# Changes to a helical minibinder against a DUF2846 protein

The target was a DUF2846 domain-containing protein from Rhodospirillales, and the sequence used may represent only one domain of it.

Target sequence: MLLLKKTFAAISILLALSACGASKQAKPITGGLPAISPESARIYFYRSQVPFLAAIKPEFLVNGKSVGTAKVNQVLYRDAQPGNYEIKISSDIENPILILLKPGKARYFKAYGTTSVIRSYHAIKEVAEDEALKEIQGQKLLAPDQN

Its site consisted mainly of two stretches. One ran from the helical Pro51, Phe52, Leu53 and Ala54 into a loop bearing Ala55, Ile56 and Lys57. The other ran from Thr115 to Ser120, with Val117, Ile118 and Arg119 in a loop between strands. Val72 also formed part of the site.

The starting design was a 74-residue minibinder that faced the target with two helices.

Starting sequence: LLEEFREQVRYVVRIFRLRLRIIYRMYLRRRRAGEKPESEVEREFRRMVRMAYLNLLEMLRSLVRFFAKKAAAQ

The two are predicted to dock like this:
Amino acid sequence: MLLLKKTFAAISILLALSACGASKQAKPITGGLPAISPESARIYFYRSQVPFLAAIKPEFLVNGKSVGTAKVNQVLYRDAQPGNYEIKISSDIENPILILLKPGKARYFKAYGTTSVIRSYHAIKEVAEDEALKEIQGQKLLAPDQN
Amino acid sequence: LLEEFREQVRYVVRIFRLRLRIIYRMYLRRRRAGEKPESEVEREFRRMVRMAYLNLLEMLRSLVRFFAKKAAAQ
């Protein structure tokens, strides 16, 4: 009886964590973005919609770690401490972008379609805030997954 | 919708044809230079052609999926 109760409680905790994750539904961007803490910095990631590349889903990398998959119609973001960061995309790891994140500021990065001699793929570039805000309207904003 | 799909197919086919032309010129240049064994130059040429062809198929598959979803949403 006691072992079954402990097992049931552990299963219930896992289900509750899954339910909390499911409650983070993506919402279309219809204007502004969530406020940034004045002590934090933020990085947004989105992609161009290119029909012949839409099925290819590279990953955004910050300091070599994935922060999410570049999917059509999805905008990701991460809050971080101000400081130096390396921004890459998994389809073009030899061309990193080195940035200094400042307090209370957001930076915007776009996966865009490009081509080489033998393949078409996604590269990454920084986009000015006003242009990025126009391009992301109507896309679904995914909050960071925090466990 | 069909017209947009056909335009995208024409574009990716044009990219593929351009790549084959570039790859062939590279092959001829390397063979003429004689810096590597002929078998190695030929093997790399076949590899590059295969990669370009696989990329074409991937792009075509992506187009089919994209426009199928777009049609189903209407």

All structures and outcomes described here came from model predictions, and none was measured in an experiment. Each mutant was made from the running best and compared with it. Every change refers to a binder position.

## Y11L and N55Y

The predicted effect of Y11L with N55Y was negative. In the starting design, binder Tyr11 on the first helix lay against target Phe52. Binder Asn55 on the second helix touched target Arg119 and hydrogen-bonded to the backbone of Ser120. The mutant gave up an aromatic ring at one position and a compact amide at the other, and it could not be placed reliably on the target. Either change could have been responsible, and neither was kept.

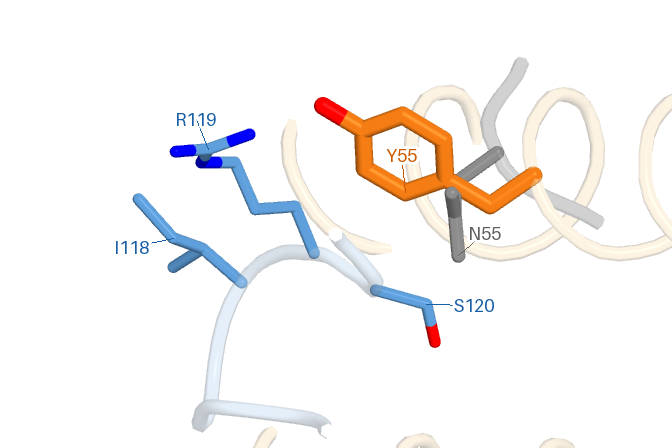
N55Y beside target Ile118, Arg119 and Ser120, with the old side chain in gray, the new one in orange and target residues in blue. Here and below, any dashes link polar atoms that lie close in one sampled model; a bond that most other predictions lack is treated as absent in the text.

## Y53F

Y53F left predicted binding about where it was. Neither tyrosine nor phenylalanine at this second-helix position made lasting contact with the target, so the hydroxyl appeared unimportant to the interface. Elsewhere, binder Ser62 settled against target Ala55, and binder Arg65 came near the similarly charged target Lys57. The starting design remained the running best.

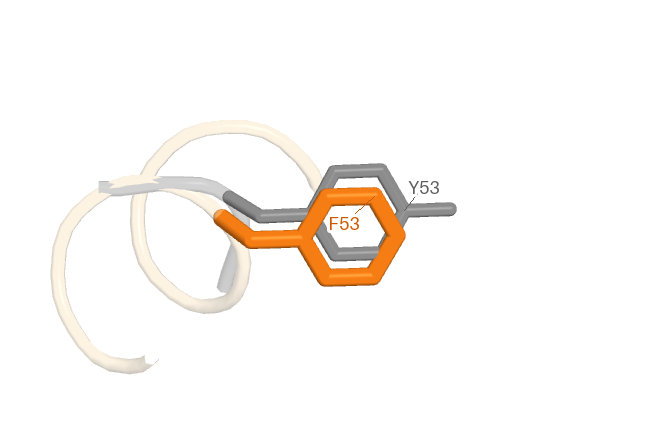
Y53F, with no target residue near enough to be drawn.

## E58M

With E58M, the mutant was expected to be a stronger binder. Binder Glu58 on the second helix had rested on target Ile56, and methionine kept that contact. A flexible nonpolar side chain probably suited the isoleucine better than a carboxylate, which is costly to shield from water. This mutant became the running best.

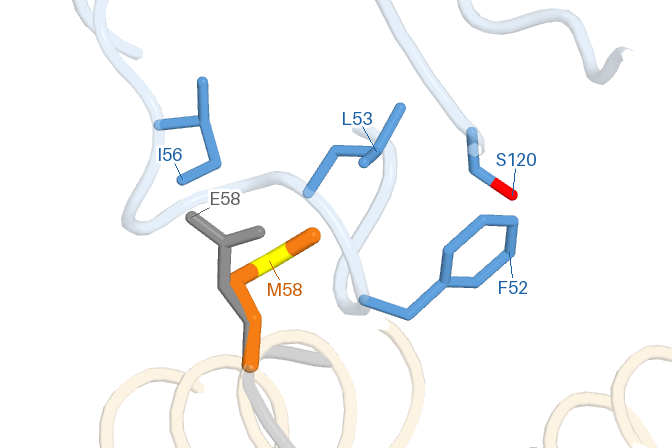
E58M with target Phe52, Leu53, Ile56 and Ser120, showing the old binder overlaid on the new pose.

## A52G, N55K, F67H and A72R

Together, A52G, N55K, F67H and A72R had a strongly negative predicted effect. On the binder's second helix, Ala52 had grazed target Ile118, Asn55 had lain against target Arg119, and Phe67 had brushed target Pro51. Binder Ala72 had no regular partner. The mutant had no dependable pose. Lysine may have been repelled by Arg119, or glycine may have loosened the helix, but the causes could not be separated. The whole set was discarded.

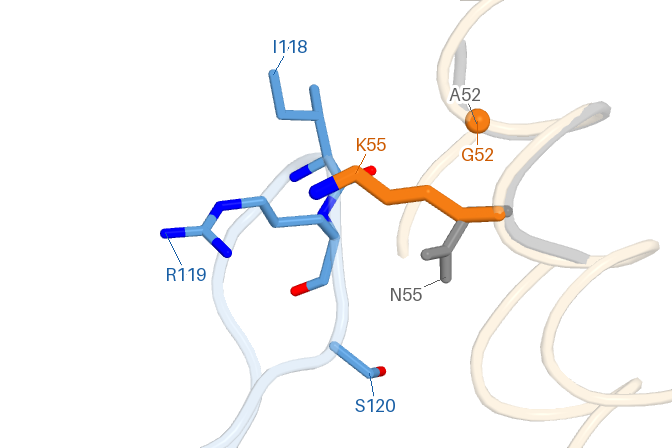
N55K and A52G near target Ile118, Arg119 and Ser120, with the mutant overlaid on the earlier design's pose.

## S62G

The S62G mutant was expected to be a much weaker binder. Binder Ser62 on the second helix had hydrogen-bonded to the backbone of target Pro51, Ala54 and Ala55 while touching Phe52. Glycine has no hydroxyl to offer, and the model found no convincing placement for the mutant. This version of the binder apparently relied on the serine as an anchor, and Ser62 stayed.

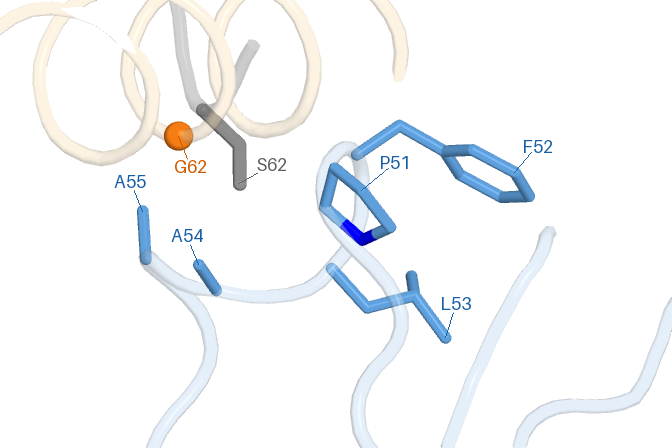
S62G beside the target stretch from Pro51 to Ala55.

## F67Y

The predicted effect of F67Y was neutral. Binder Phe67 had only skimmed target Pro51, whereas tyrosine sat more fully against it, and binder Ile23 picked up contact with target Ile118. Aromatic rings often stack well on proline, but the added contacts brought no clear benefit. The running best kept Phe67.

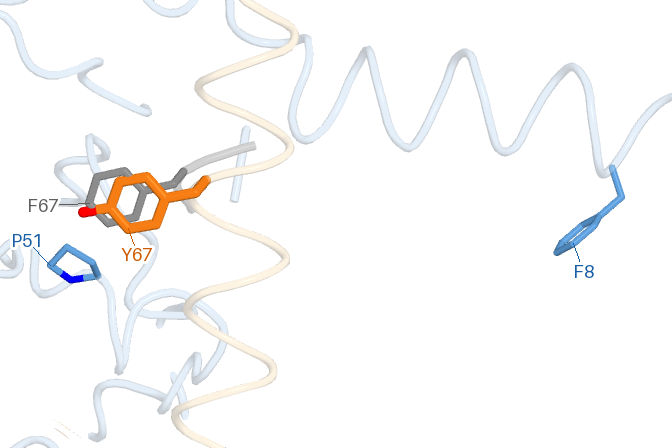
F67Y with target Phe8 and Pro51.

## F67V

F67V gave a mutant that was expected to be a weaker binder. The light touch of binder Phe67 on target Pro51 gave way to an uncertain pose. Valine is short and branches close to the backbone, so it may have failed to reach the proline or supported the helix less well. The change was dropped.

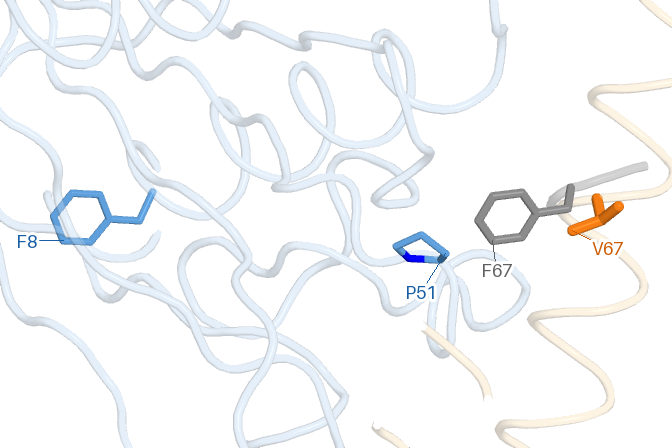
F67V with target Phe8 and Pro51.

## N55Y

On its own, N55Y had a large negative predicted effect. Binder Asn55 had fitted against target Arg119, and with tyrosine in its place no reliable complex emerged. The bulky ring probably could not be accommodated so close to the target loop. This suggested that N55Y could account for the earlier loss with Y11L, although that mutant had a different parent. Asn55 was retained.

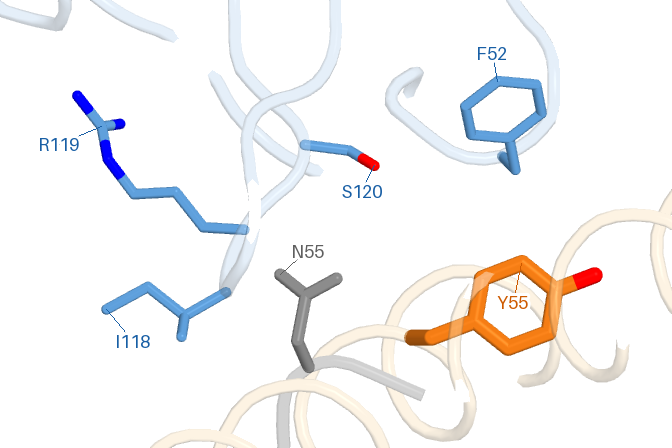
N55Y among target Phe52, Ile118, Arg119 and Ser120, with the mutant overlaid on the earlier design's pose.

## I22L

I22L made no appreciable difference to predicted binding. Binder Ile22 on the first helix had leaned on target Val117, while leucine made no consistent contact. That particular contact therefore seemed to contribute little, and the running best was unchanged.

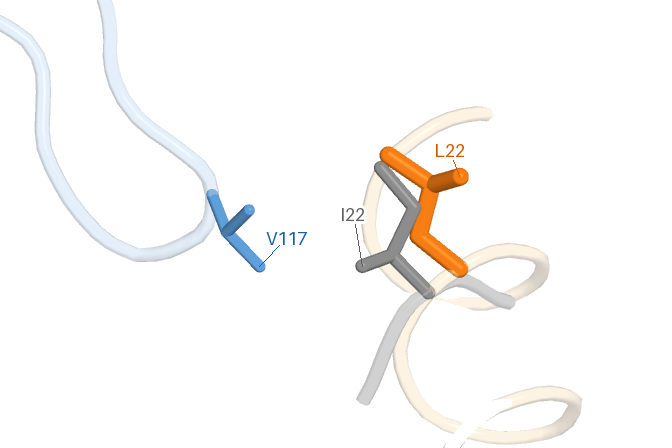
I22L beside target Val117.

## F67L

For F67L, the predicted effect was negative. Leucine replaced the binder ring at the edge of target Pro51, and the mutant's placement became unreliable. Since tyrosine was tolerated while valine and leucine were not, a large aromatic ring seemed to matter more than hydrophobicity alone. The faint original contact did not fully explain this preference. Phe67 stayed.

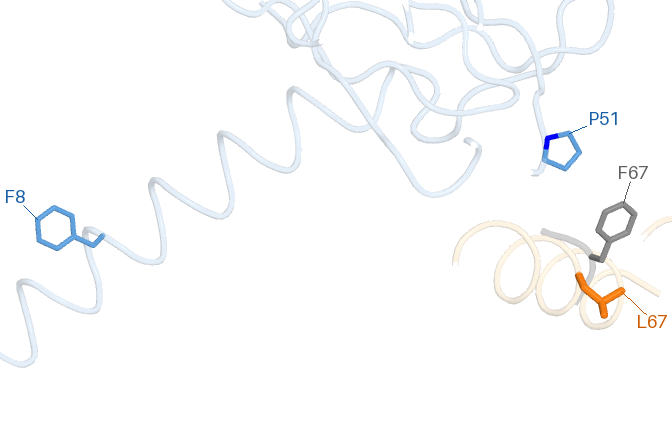
F67L with target Phe8 and Pro51.

## R19N and R65E

The mutant combining R19N and R65E was expected to be a stronger binder. Binder Arg19 on the first helix had stretched along target Val117, Ile118 and Arg119, hydrogen-bonding to Ser120 and to the backbone of Ser116, Val117 and Arg119. The shorter asparagine kept only the packing and backbone bond with Val117. On the second helix, binder Arg65 had lacked a steady partner, and glutamate just reached target Ala55.

Nearby, binder Asn55 gained contact with target Ile118 and a hydrogen bond to Ser120. Binder Met58 reached target Leu53, while binder Phe66 left target Gln49. The shorter residue at 19 may have let the helices settle differently, and glutamate may have suited the neighborhood of target Lys57. Neither change was tested alone, and both entered the running best.

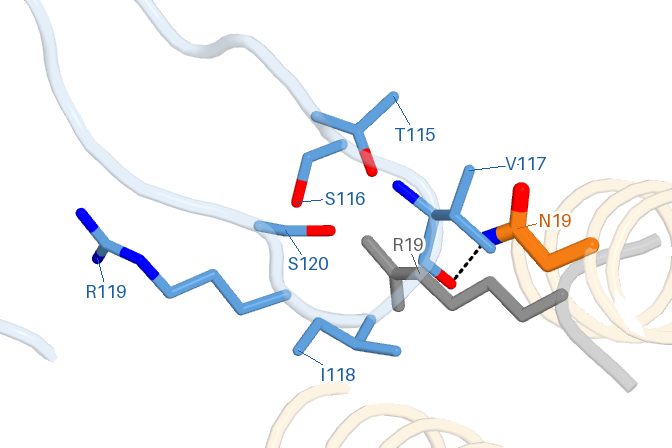
R19N alongside the target stretch from Thr115 to Ser120.

## S62G with Asn19 and Glu65 in place

In this background, the predicted effect of S62G was positive. Binder Ser62 had hydrogen-bonded along the target backbone from Pro51 to Ala55 and touched Phe52 and Leu53. Glycine only brushed Pro51, Ala54 and Ala55, but its neighbors made new contacts. Binder Met58 shifted from target Leu53 to Ala55, binder Arg61 also met Ala55, and binder Glu65 formed a salt bridge with target Lys57.

Removing the side chain plausibly let the helix approach more closely. When S62G was tried earlier, position 65 held arginine, which could not form that bridge and may help explain the opposite outcome. Gly62 was carried forward.

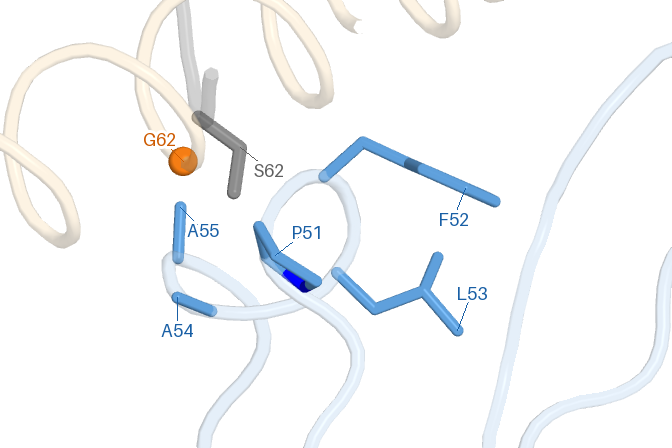
S62G next to target Pro51, Phe52, Leu53, Ala54 and Ala55.

## V13T, I15M, M26R and M48N

V13T, I15M, M26R and M48N together yielded a mutant expected to be a stronger binder. On the first helix, binder Met15 reached target Phe52, which Ile15 had not done consistently. Binder positions 13 and 26 had no stable target contact before or after. On the second helix, Asn48 lay against target Ile118 as Met48 had, while binder Asn55 lost its contact with Ile118. Extra nonpolar cover for Phe52 was a plausible source of the gain, though no change was isolated. This mutant became the running best.

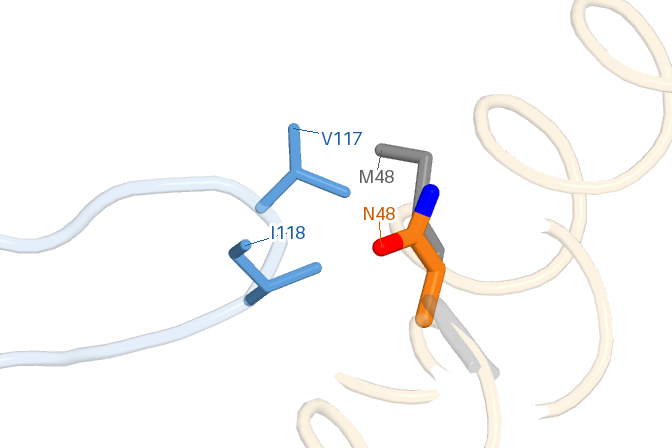
M48N near target Val117 and Ile118.

## F66Y

Predicted binding was essentially unchanged by F66Y. Binder Phe66, late in the second helix, nestled against target Pro51, Ala54 and Val72, and tyrosine did the same. The shared ring apparently supplied what this nonpolar patch needed. The change was not adopted.

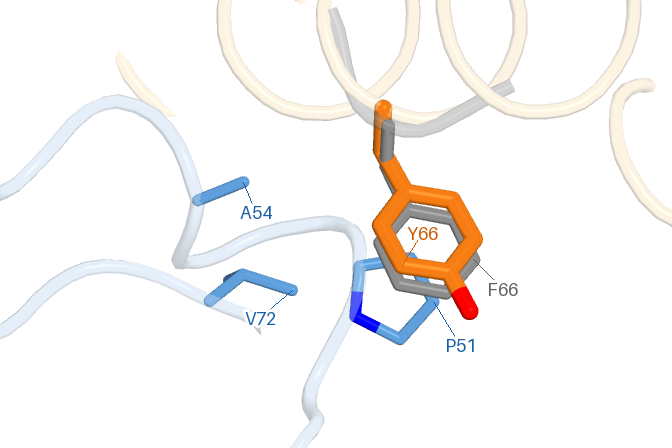
F66Y against target Pro51, Ala54 and Val72.

## M15L, L63V, E65R and F66Q

A much weaker binder was expected from the combination of M15L, L63V, E65R and F66Q. All of these binder positions had engaged the target: Met15 at Phe52, Leu63 at Pro51 and Phe52, Glu65 at Lys57, and Phe66 at Pro51, Ala54 and Val72. The mutant could not be positioned with confidence. Reduced nonpolar cover and a positive charge facing Lys57 were likely causes, but their shares were unknown. None of the changes was kept.

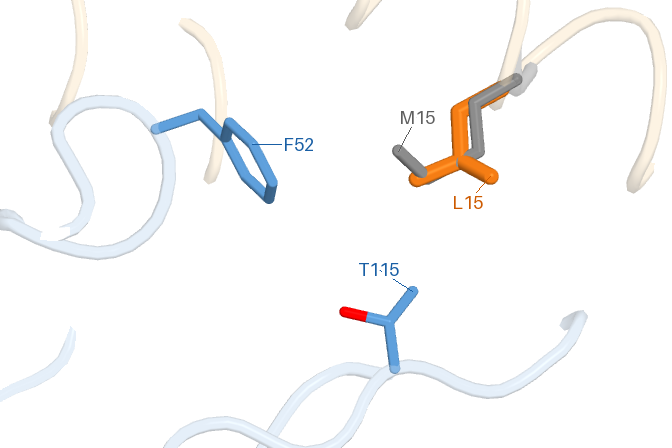
M15L near target Phe52 and Thr115, with the mutant overlaid on the earlier design's pose.

## R6M

R6M had a neutral predicted effect. Binder position 6, early in the first helix, made no sustained target contact as either arginine or methionine, which probably explained the indifference. The running best kept Arg6.

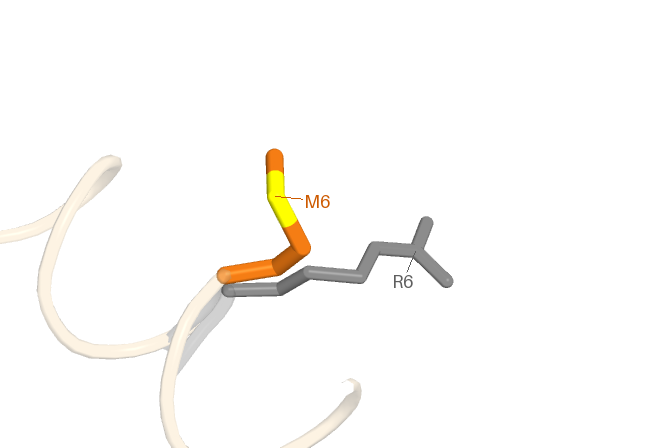
R6M, with no target residue within drawing range.

## The overall best design

The overall best carried V13T, I15M, R19N, M26R, M48N, E58M, S62G and R65E. It was expected to be a much stronger binder than the starting design, and its interface was predicted with confidence.

Final sequence: LLEEFREQVRYVTRMFRLNLRIIYRRYLRRRRAGEKPESEVEREFRRNVRMAYLNLLMMLRGLVEFFAKKAAAQ

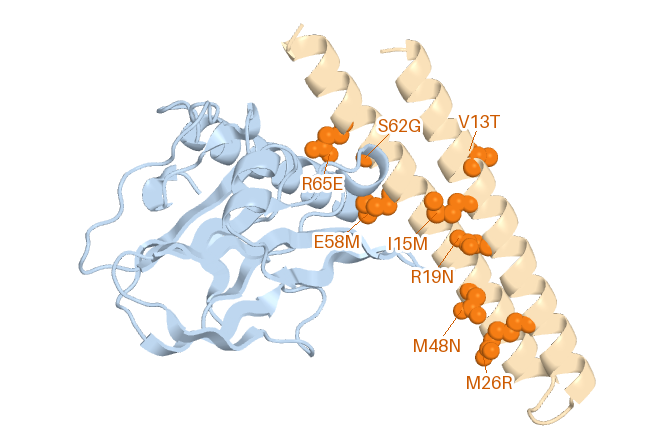
The whole final complex, with the target in pale blue, the binder in pale orange and side chains that differ from the start as orange spheres.

## What this target wants from a binder

The predictions favored broad nonpolar cover for target Pro51 and Phe52. Binder Tyr11, Val12, Met15, Met59 and Leu63 surrounded Phe52, while Leu63, Phe66 and Phe67 covered Pro51. Phenylalanine and tyrosine served about equally at binder positions 66 and 67. Methionine was preferred to glutamate at 58, against target Ile56.

At the other stretch, the favored design used compact amides that could reach the target backbone: binder Asn19 at Val117 and binder Asn55 at Ser120. Binder Ile22 and Ile23 flanked target Val117, and binder Asn48 and Met51 met target Ile118. The predictions also favored an acidic residue at binder position 65, facing target Lys57, together with glycine at 62.

They argued against a bulky ring at binder position 55, valine or leucine at 67, and thinning the nonpolar cover while reversing the charge at 65. Position 62 depended on its surroundings: serine was favored while Arg19 and Arg65 were present, and glycine only after they had become Asn19 and Glu65.